# Changing a nanobody against a DUF3072 protein

The target is the DUF3072 domain-containing protein from Pseudolabrys taiwanensis.

Target sequence: MTTSDSTKGGPDAILSTGADAPMSEDQERTLRELSKDAREPEAFSRALTQTEAARRITVLRAKLKLMSEPPHTA

Starting nanobody, numbered sequentially along the chain: QVQLQESGGGLVQAGGSLRLSCAASGNIFRNAIFGWYRQAPGKEREFVAGILDEDGSVYADSVKGRFTISRDNAKNTVYLQMNSLKPEDTAVYYCAVERSVGGDRGSSIRYWGQGTQVTVSS

Modelled complex:
Amino acid sequence: MTTSDSTKGGPDAILSTGADAPMSEDQERTLRELSKDAREPEAFSRALTQTEAARRITVLRAKLKLMSEPPHTA
Amino acid sequence: QVQLQESGGGLVQAGGSLRLSCAASGNIFRNAIFGWYRQAPGKEREFVAGILDEDGSVYADSVKGRFTISRDNAKNTVYLQMNSLKPEDTAVYYCAVERSVGGDRGSSIRYWGQGTQVTVSS
């Protein structure tokens, strides 16, 4: 899909997340796996920035940790 | 070191609502993870909800859409708003906090409160 709207001073400049890069392939794979394991399918999206993907990965790992026994082994 | 005090439990009719509170004291890191758990008579304790910060909350499937976890960092207090309660929600509810002790290795200690009874009548 080509971006069709005006190219000047448009809302896309406000909607930009700045210089944050698109989610990496490693983040996508990790997020897909964690979303399934944590039963959080809505947490996965292909249109995430690296910052948002990292945040969701952190949240999902926390859910899995909280659902299990705390690790006490050294 | 960490003390947790739950409150807000009680008896409520099915379909009703309750709000549980968990006041934490002691030395707590800003990144501490809080959770609510519950244990019904004769059953294993199960995870209900957890919160990393005001934007990072997670829920067990059985309570999604009905329960909401939140925290007030200024008061070191975590809340569980329970709506649309069902008799199967009857349990002792426990607050817990997970404190990291091993850096990136995932070592942690989980501290528990005393529990507060929630009874949902049919």

All structures and shifts in binding described here are computed predictions, with no measurement to confirm them.

## V58L

V58, in the nanobody's CDR2, rests against K63 on a target helix. Leucine here is expected to reduce affinity sharply. The mutant has no reliable bound pose, so the contacts offer no explanation, and the starting design remains the incumbent, the best so far.

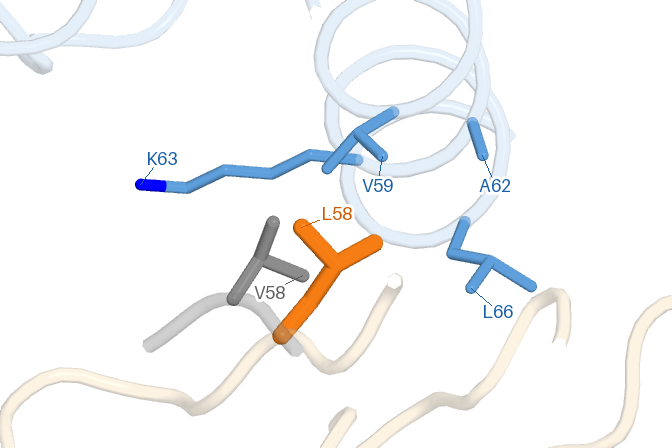
V58L near target V59, A62, K63 and L66, with the old side chain gray, the new one orange and target residues blue. Each close-up shows one of several predicted models, with close polar atoms joined by dashes; a bond that most other predictions lack is treated as absent in the text.

## I33V

In CDR1, I33 lies against the target's L66. Trimming it to valine ranks far worse, and the complex cannot be modelled with confidence. Valine is one carbon shorter and may not reach far enough to cover that hydrophobic side chain.

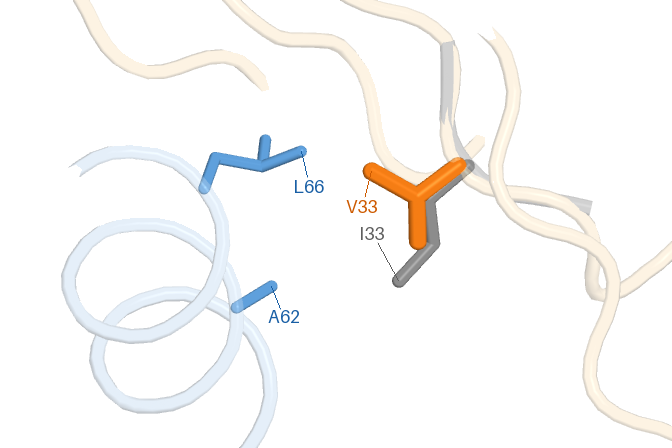
I33V laid onto the earlier pose, with target A62 and L66.

## S57Y/Y59H

Both changes fall in CDR2, where S57 grazes target V59 and the nanobody's Y59 hydrogen-bonds through its backbone to target K63. Predicted affinity is much lower. No dependable pose emerges, and the added bulk at 57 cannot be separated from the smaller, more polar ring at 59.

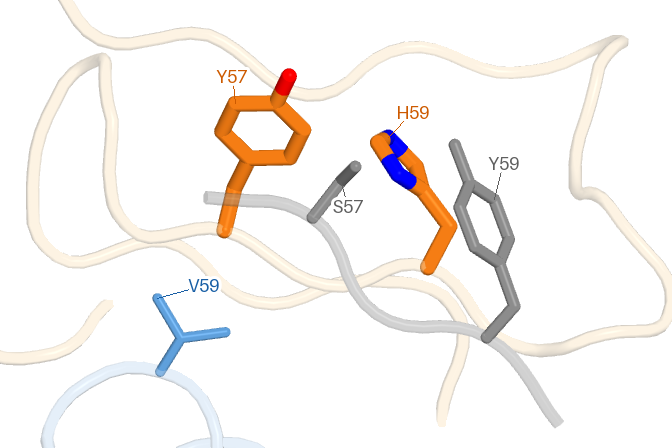
S57Y/Y59H, with target V59.

## L52R

L52 of CDR2 covers T58, V59 and A62 on the target helix. The arginine mutant ranks worse and its placement is uncertain. These small, uncharged residues plausibly suit leucine better than a long side chain whose charge needs water or a partner.

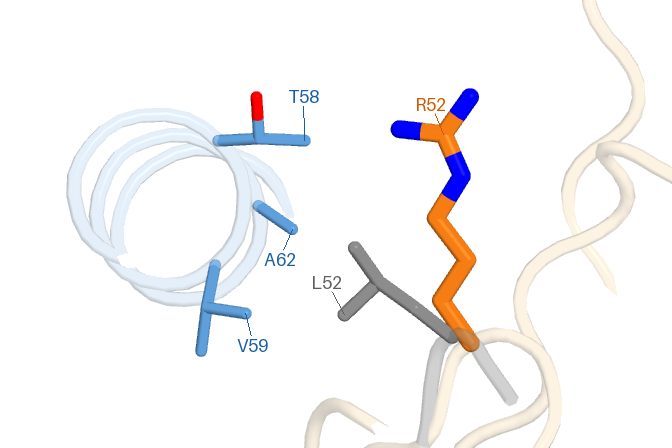
L52R laid onto the earlier pose, with target T58, V59 and A62.

## Y59V

This time the nanobody's Y59, with its backbone bond to target K63, changes alone. Valine is predicted to be very harmful, leaving no trustworthy pose. It has the same backbone atoms to offer, so the tyrosine side chain may matter indirectly, perhaps by holding this stretch in shape.

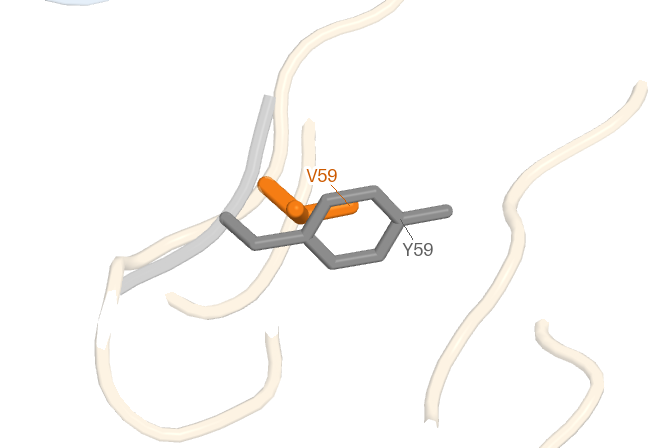
Y59V, with no target residue close enough to be drawn.

## I33L/S108R

The nanobody's I33 contacts target L66, while S108 in CDR3 only brushes target K65, P71 and H72. Together, the changes are expected to enhance affinity, and this mutant becomes the incumbent.

L33 now touches A62 and K65 as well as L66, and R108 lies against K65 and P71, although the nanobody's E98 loses its contact with K65. Broader packing probably accounts for the gain, but neither change can take the credit alone.

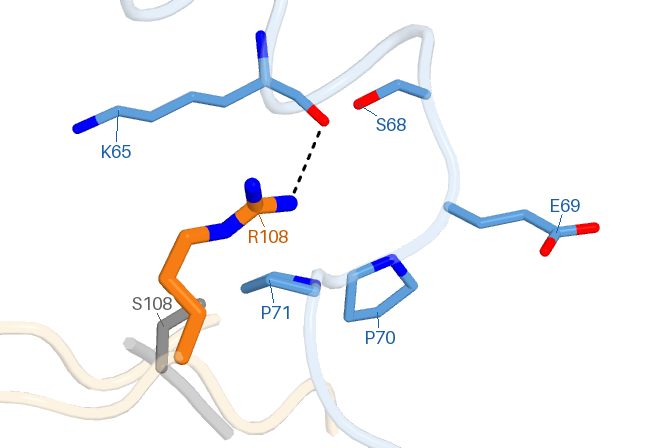
S108R, with target K65, S68, E69, P70 and P71.

## L33Y

The incumbent's L33 nestles against target A62, K65 and L66. With tyrosine in its place, predicted affinity is far lower and no convincing pose is found. A rigid ring tipped with a hydroxyl may be too large for this spot against the helix.

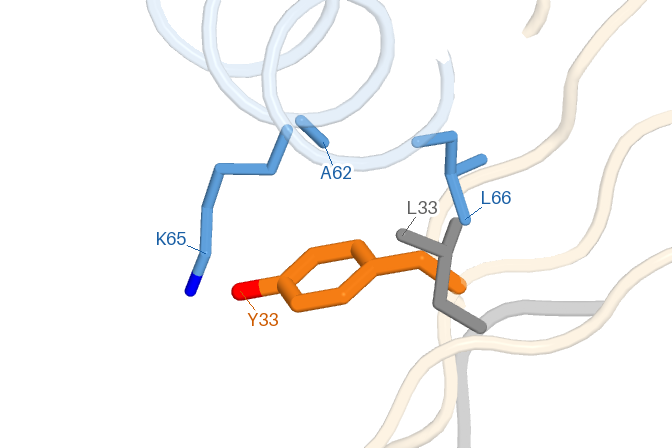
L33Y, with target A62, K65 and L66.

## G50R

G50 of CDR2 makes only glancing contact with target L66. Arginine ranks much worse, with no reliable model of the complex. Glycine may be what leaves room for L66, and arginine would put both bulk and charge beside that hydrophobic residue.

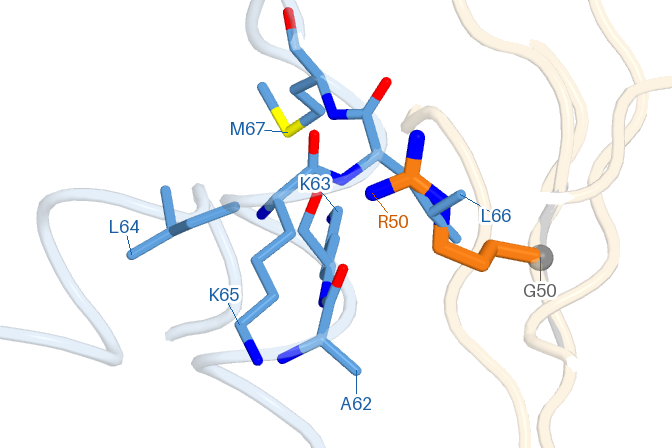
G50R laid onto the earlier pose, with the target stretch from A62 to M67.

## G35T

Another glycine, G35 in CDR1, also skims target L66. Threonine is expected to reduce affinity greatly, and the binding mode becomes uncertain. Even a modest side chain here may intrude on the space around L66 or disturb the nanobody's local backbone.

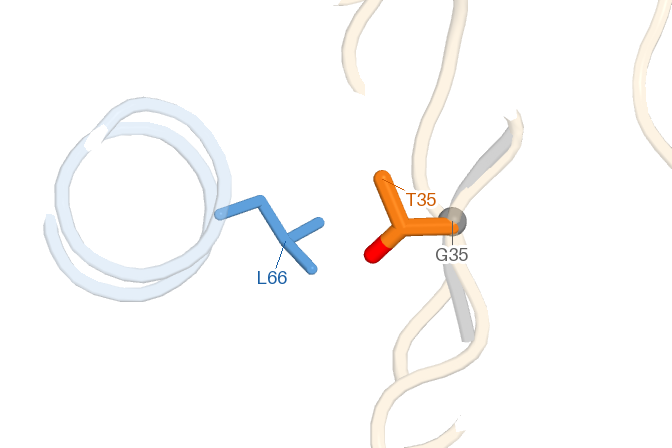
G35T laid onto the earlier pose, with target L66.

## V58I/R110S

The nanobody's V58 leans on target K63. R110, in CDR3, hydrogen-bonds to the target backbone at K65 and S68 and rests on P70. The pair is predicted to be highly harmful, and no credible pose results. Serine is probably too short to replace arginine's bonds where the helix ends, but the change at 58 could contribute too.

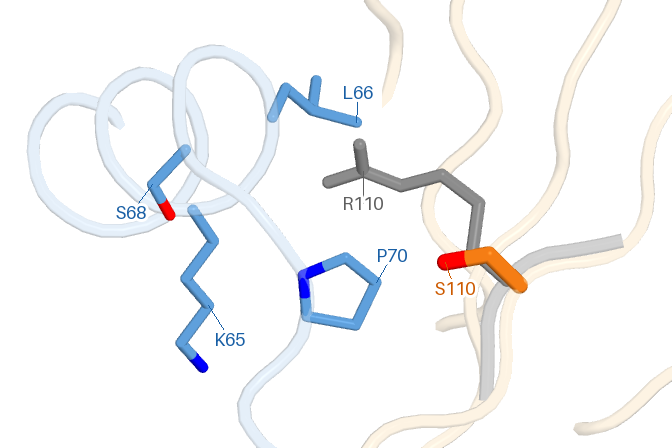
R110S laid onto the earlier pose, with target K65, L66, S68 and P70.

## L33V

Valine returns to position 33, now replacing the leucine that touches target A62, K65 and L66. It ranks far worse, again without a dependable pose. Seeing this in two backgrounds strengthens the inference that valine is too short for the site.

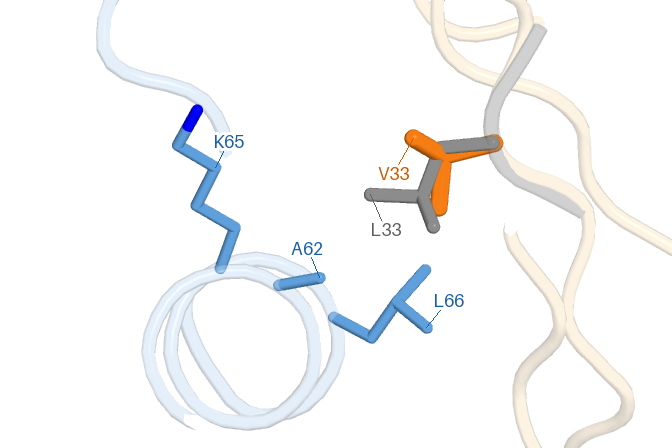
L33V laid onto the earlier pose, with target A62, K65 and L66.

## G35P/R108K

In the incumbent, G35 lightly touches target L66, and R108 sits against target K65 and P71. Predicted affinity for the double mutant is much lower.

P35 does press on L66, but K108 finds no steady contact and the pose shifts. The nanobody's Y37 picks up target P71 and its V58 picks up target V59, while R110 loses its hydrogen bonds to K65 and S68 and its packing on P70. That loss may outweigh the new contacts, though either change could have caused it.

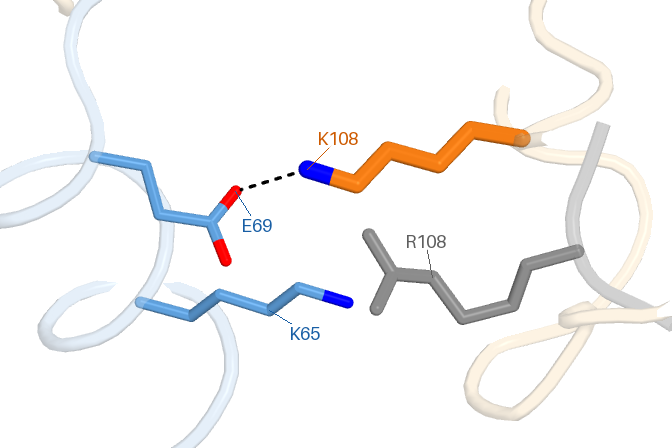
R108K with the old binder laid onto the new pose, showing target K65 and E69.

## V58W/R108W

Tryptophans replace the nanobody's V58, which contacts target K63, and R108, which contacts target K65 and P71. The mutant ranks worse than the incumbent.

Both rings find plenty of target surface: W58 touches V59, A62, K63 and L66, and W108 touches K65, E69, P70 and P71. However, the nanobody loses Y37's packing on L66, F47's packing on K63 and Y59's backbone bond to K63. The added bulk seems to come at the expense of the existing fit.

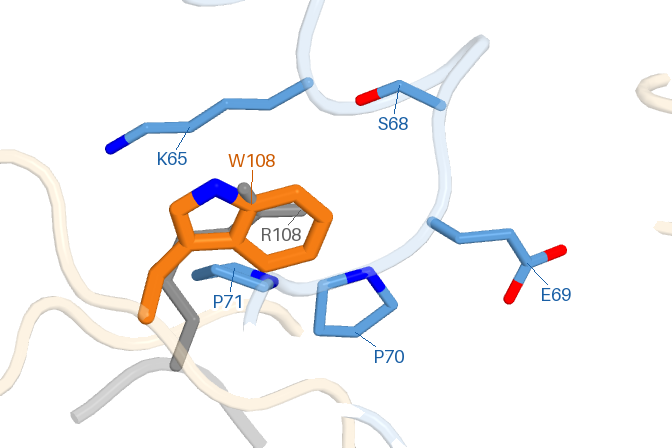
R108W, with target K65, S68, E69, P70 and P71.

## V58L/R108S

Here leucine replaces V58, beside target K63, and R108, on target K65 and P71, reverts to serine. The combination is expected to reduce affinity substantially.

L58 spreads over target V59, A62 and K63, but S108 makes only faint contact with K65 and P71. The nanobody's Y37 stops packing on L66, and R110 loses its bond to S68. V58L fared badly alone in the starting design, so it is a suspect, although the smaller residue at 108 may add to the cost.

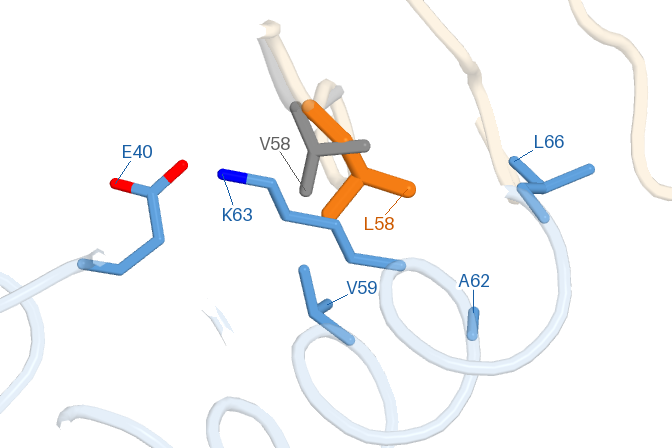
V58L, with target E40, V59, A62, K63 and L66.

## R108D

This single change reverses the charge of R108, which lies on target K65 and P71. Predicted affinity is higher, and the mutant takes over as the incumbent, carrying L33 with it.

D108 forms a salt bridge with K65 and keeps the contact with P71. Elsewhere in CDR3, E98 gains its own salt bridge to K65, and the backbone of R99 hydrogen-bonds to the same lysine. Arginine could pack here but placed like charges side by side, whereas aspartate appears to help the loop gather around K65.

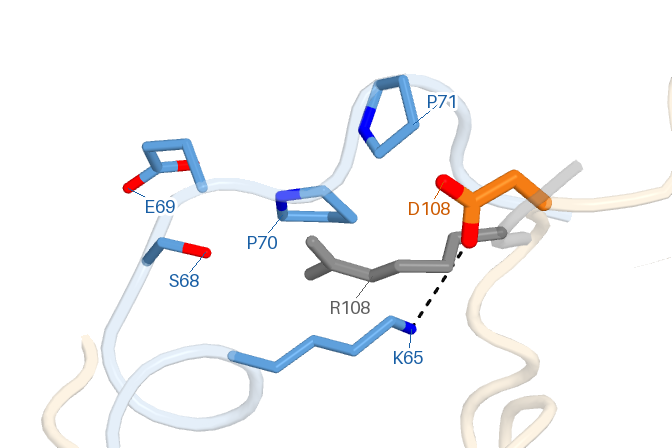
R108D, with target K65, S68, E69, P70 and P71.

## L33F

In the new incumbent, L33 contacts target A62 and L66. Phenylalanine is predicted to be very harmful and gives no reliable pose. Since it lacks tyrosine's hydroxyl and still fares badly, the ring's size or shape is the likelier problem for both.

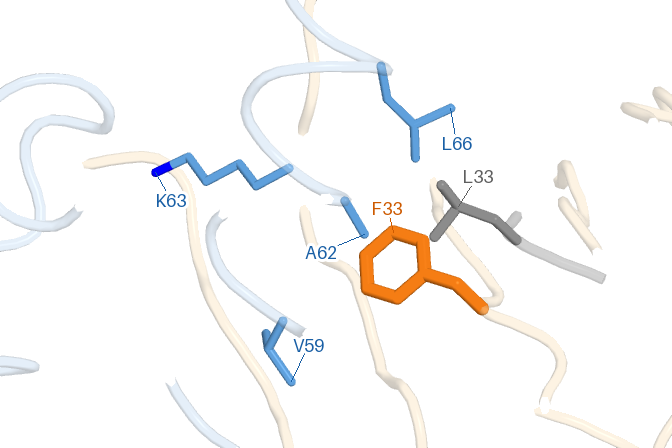
L33F, with target V59, A62, K63 and L66.

## Y59L

The nanobody's Y59 still makes its backbone hydrogen bond to target K63. Leucine ranks far worse. That bond survives, but nearby framework residue D61 loses its salt bridge with target R39. This fits the idea that tyrosine helps position its neighbors.

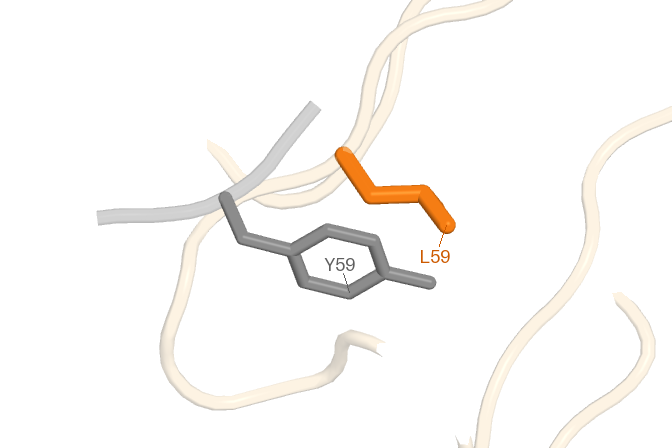
Y59L, with no target residue close enough to be drawn.

## G50N/Y59W

These changes enlarge two CDR2 residues: G50, at the edge of target L66, and Y59, whose backbone bonds to target K63. Predicted affinity is far lower, and the pose is unresolved. Each position has already proved sensitive alone, so either change or both could be responsible.

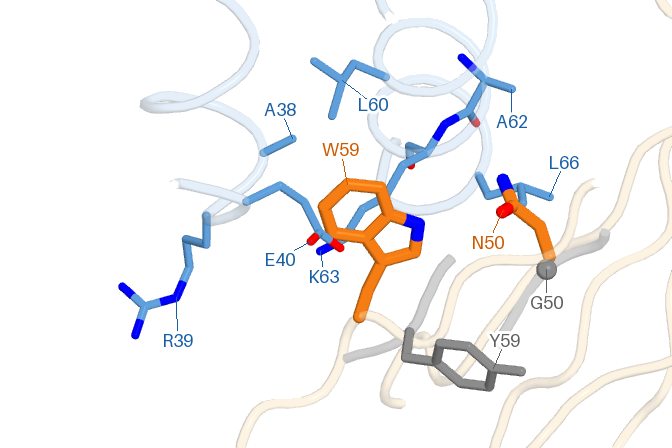
G50N/Y59W laid onto the earlier pose, with target residues including R39, E40, K63 and L66.

## The best design and what the target wants

The best design differs from the start by I33L/S108D. It ranks far better than the starting nanobody, and its predicted interface is moderately confident.

Final sequence: QVQLQESGGGLVQAGGSLRLSCAASGNIFRNALFGWYRQAPGKEREFVAGILDEDGSVYADSVKGRFTISRDNAKNTVYLQMNSLKPEDTAVYYCAVERSVGGDRGSDIRYWGQGTQVTVSS

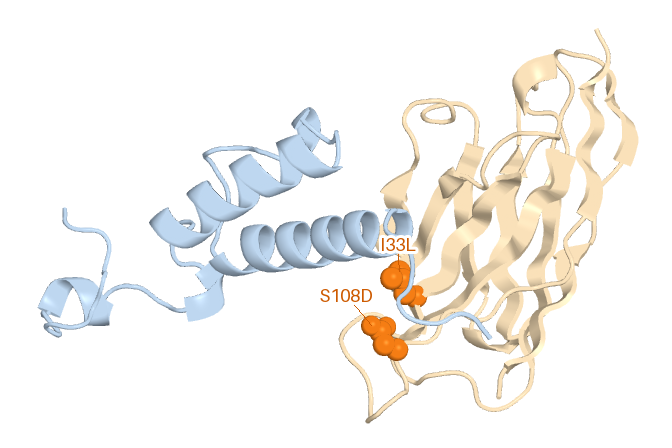
The final complex, with the target pale blue, the nanobody pale orange and the side chains that differ from the start as orange spheres.

The predictions favor a close hydrophobic fit around target L66, supplied by the nanobody's L33, Y37 and F47, with Y37 also bonding to that residue's backbone. Position 33 appears to need a medium aliphatic side chain, since valine and aromatic rings rank far worse. Positions 35 and 50 do best as glycine, which probably leaves room for L66.

Target K65 favors acidic partners. The nanobody's D108 and E98 provide them, and only aspartate improves on arginine at 108 among the mutants tried. Next door, R110 bonds to the target backbone at K65 and S68 and reaches the loop beyond. It looks worth keeping, though it was never changed alone.

In CDR2, the predictions favor keeping L52, V58 and Y59, as every mutant altering them ranks worse. The nanobody's D53, D61 and K64 form salt bridges with target R55, R39 and E40 respectively, but their importance is untested.

The things to avoid are bulk crowding the target helix, arginine beside its hydrophobic residues, and new packing that displaces existing hydrogen bonds. In these models, touching more of the target is no guarantee of higher predicted affinity.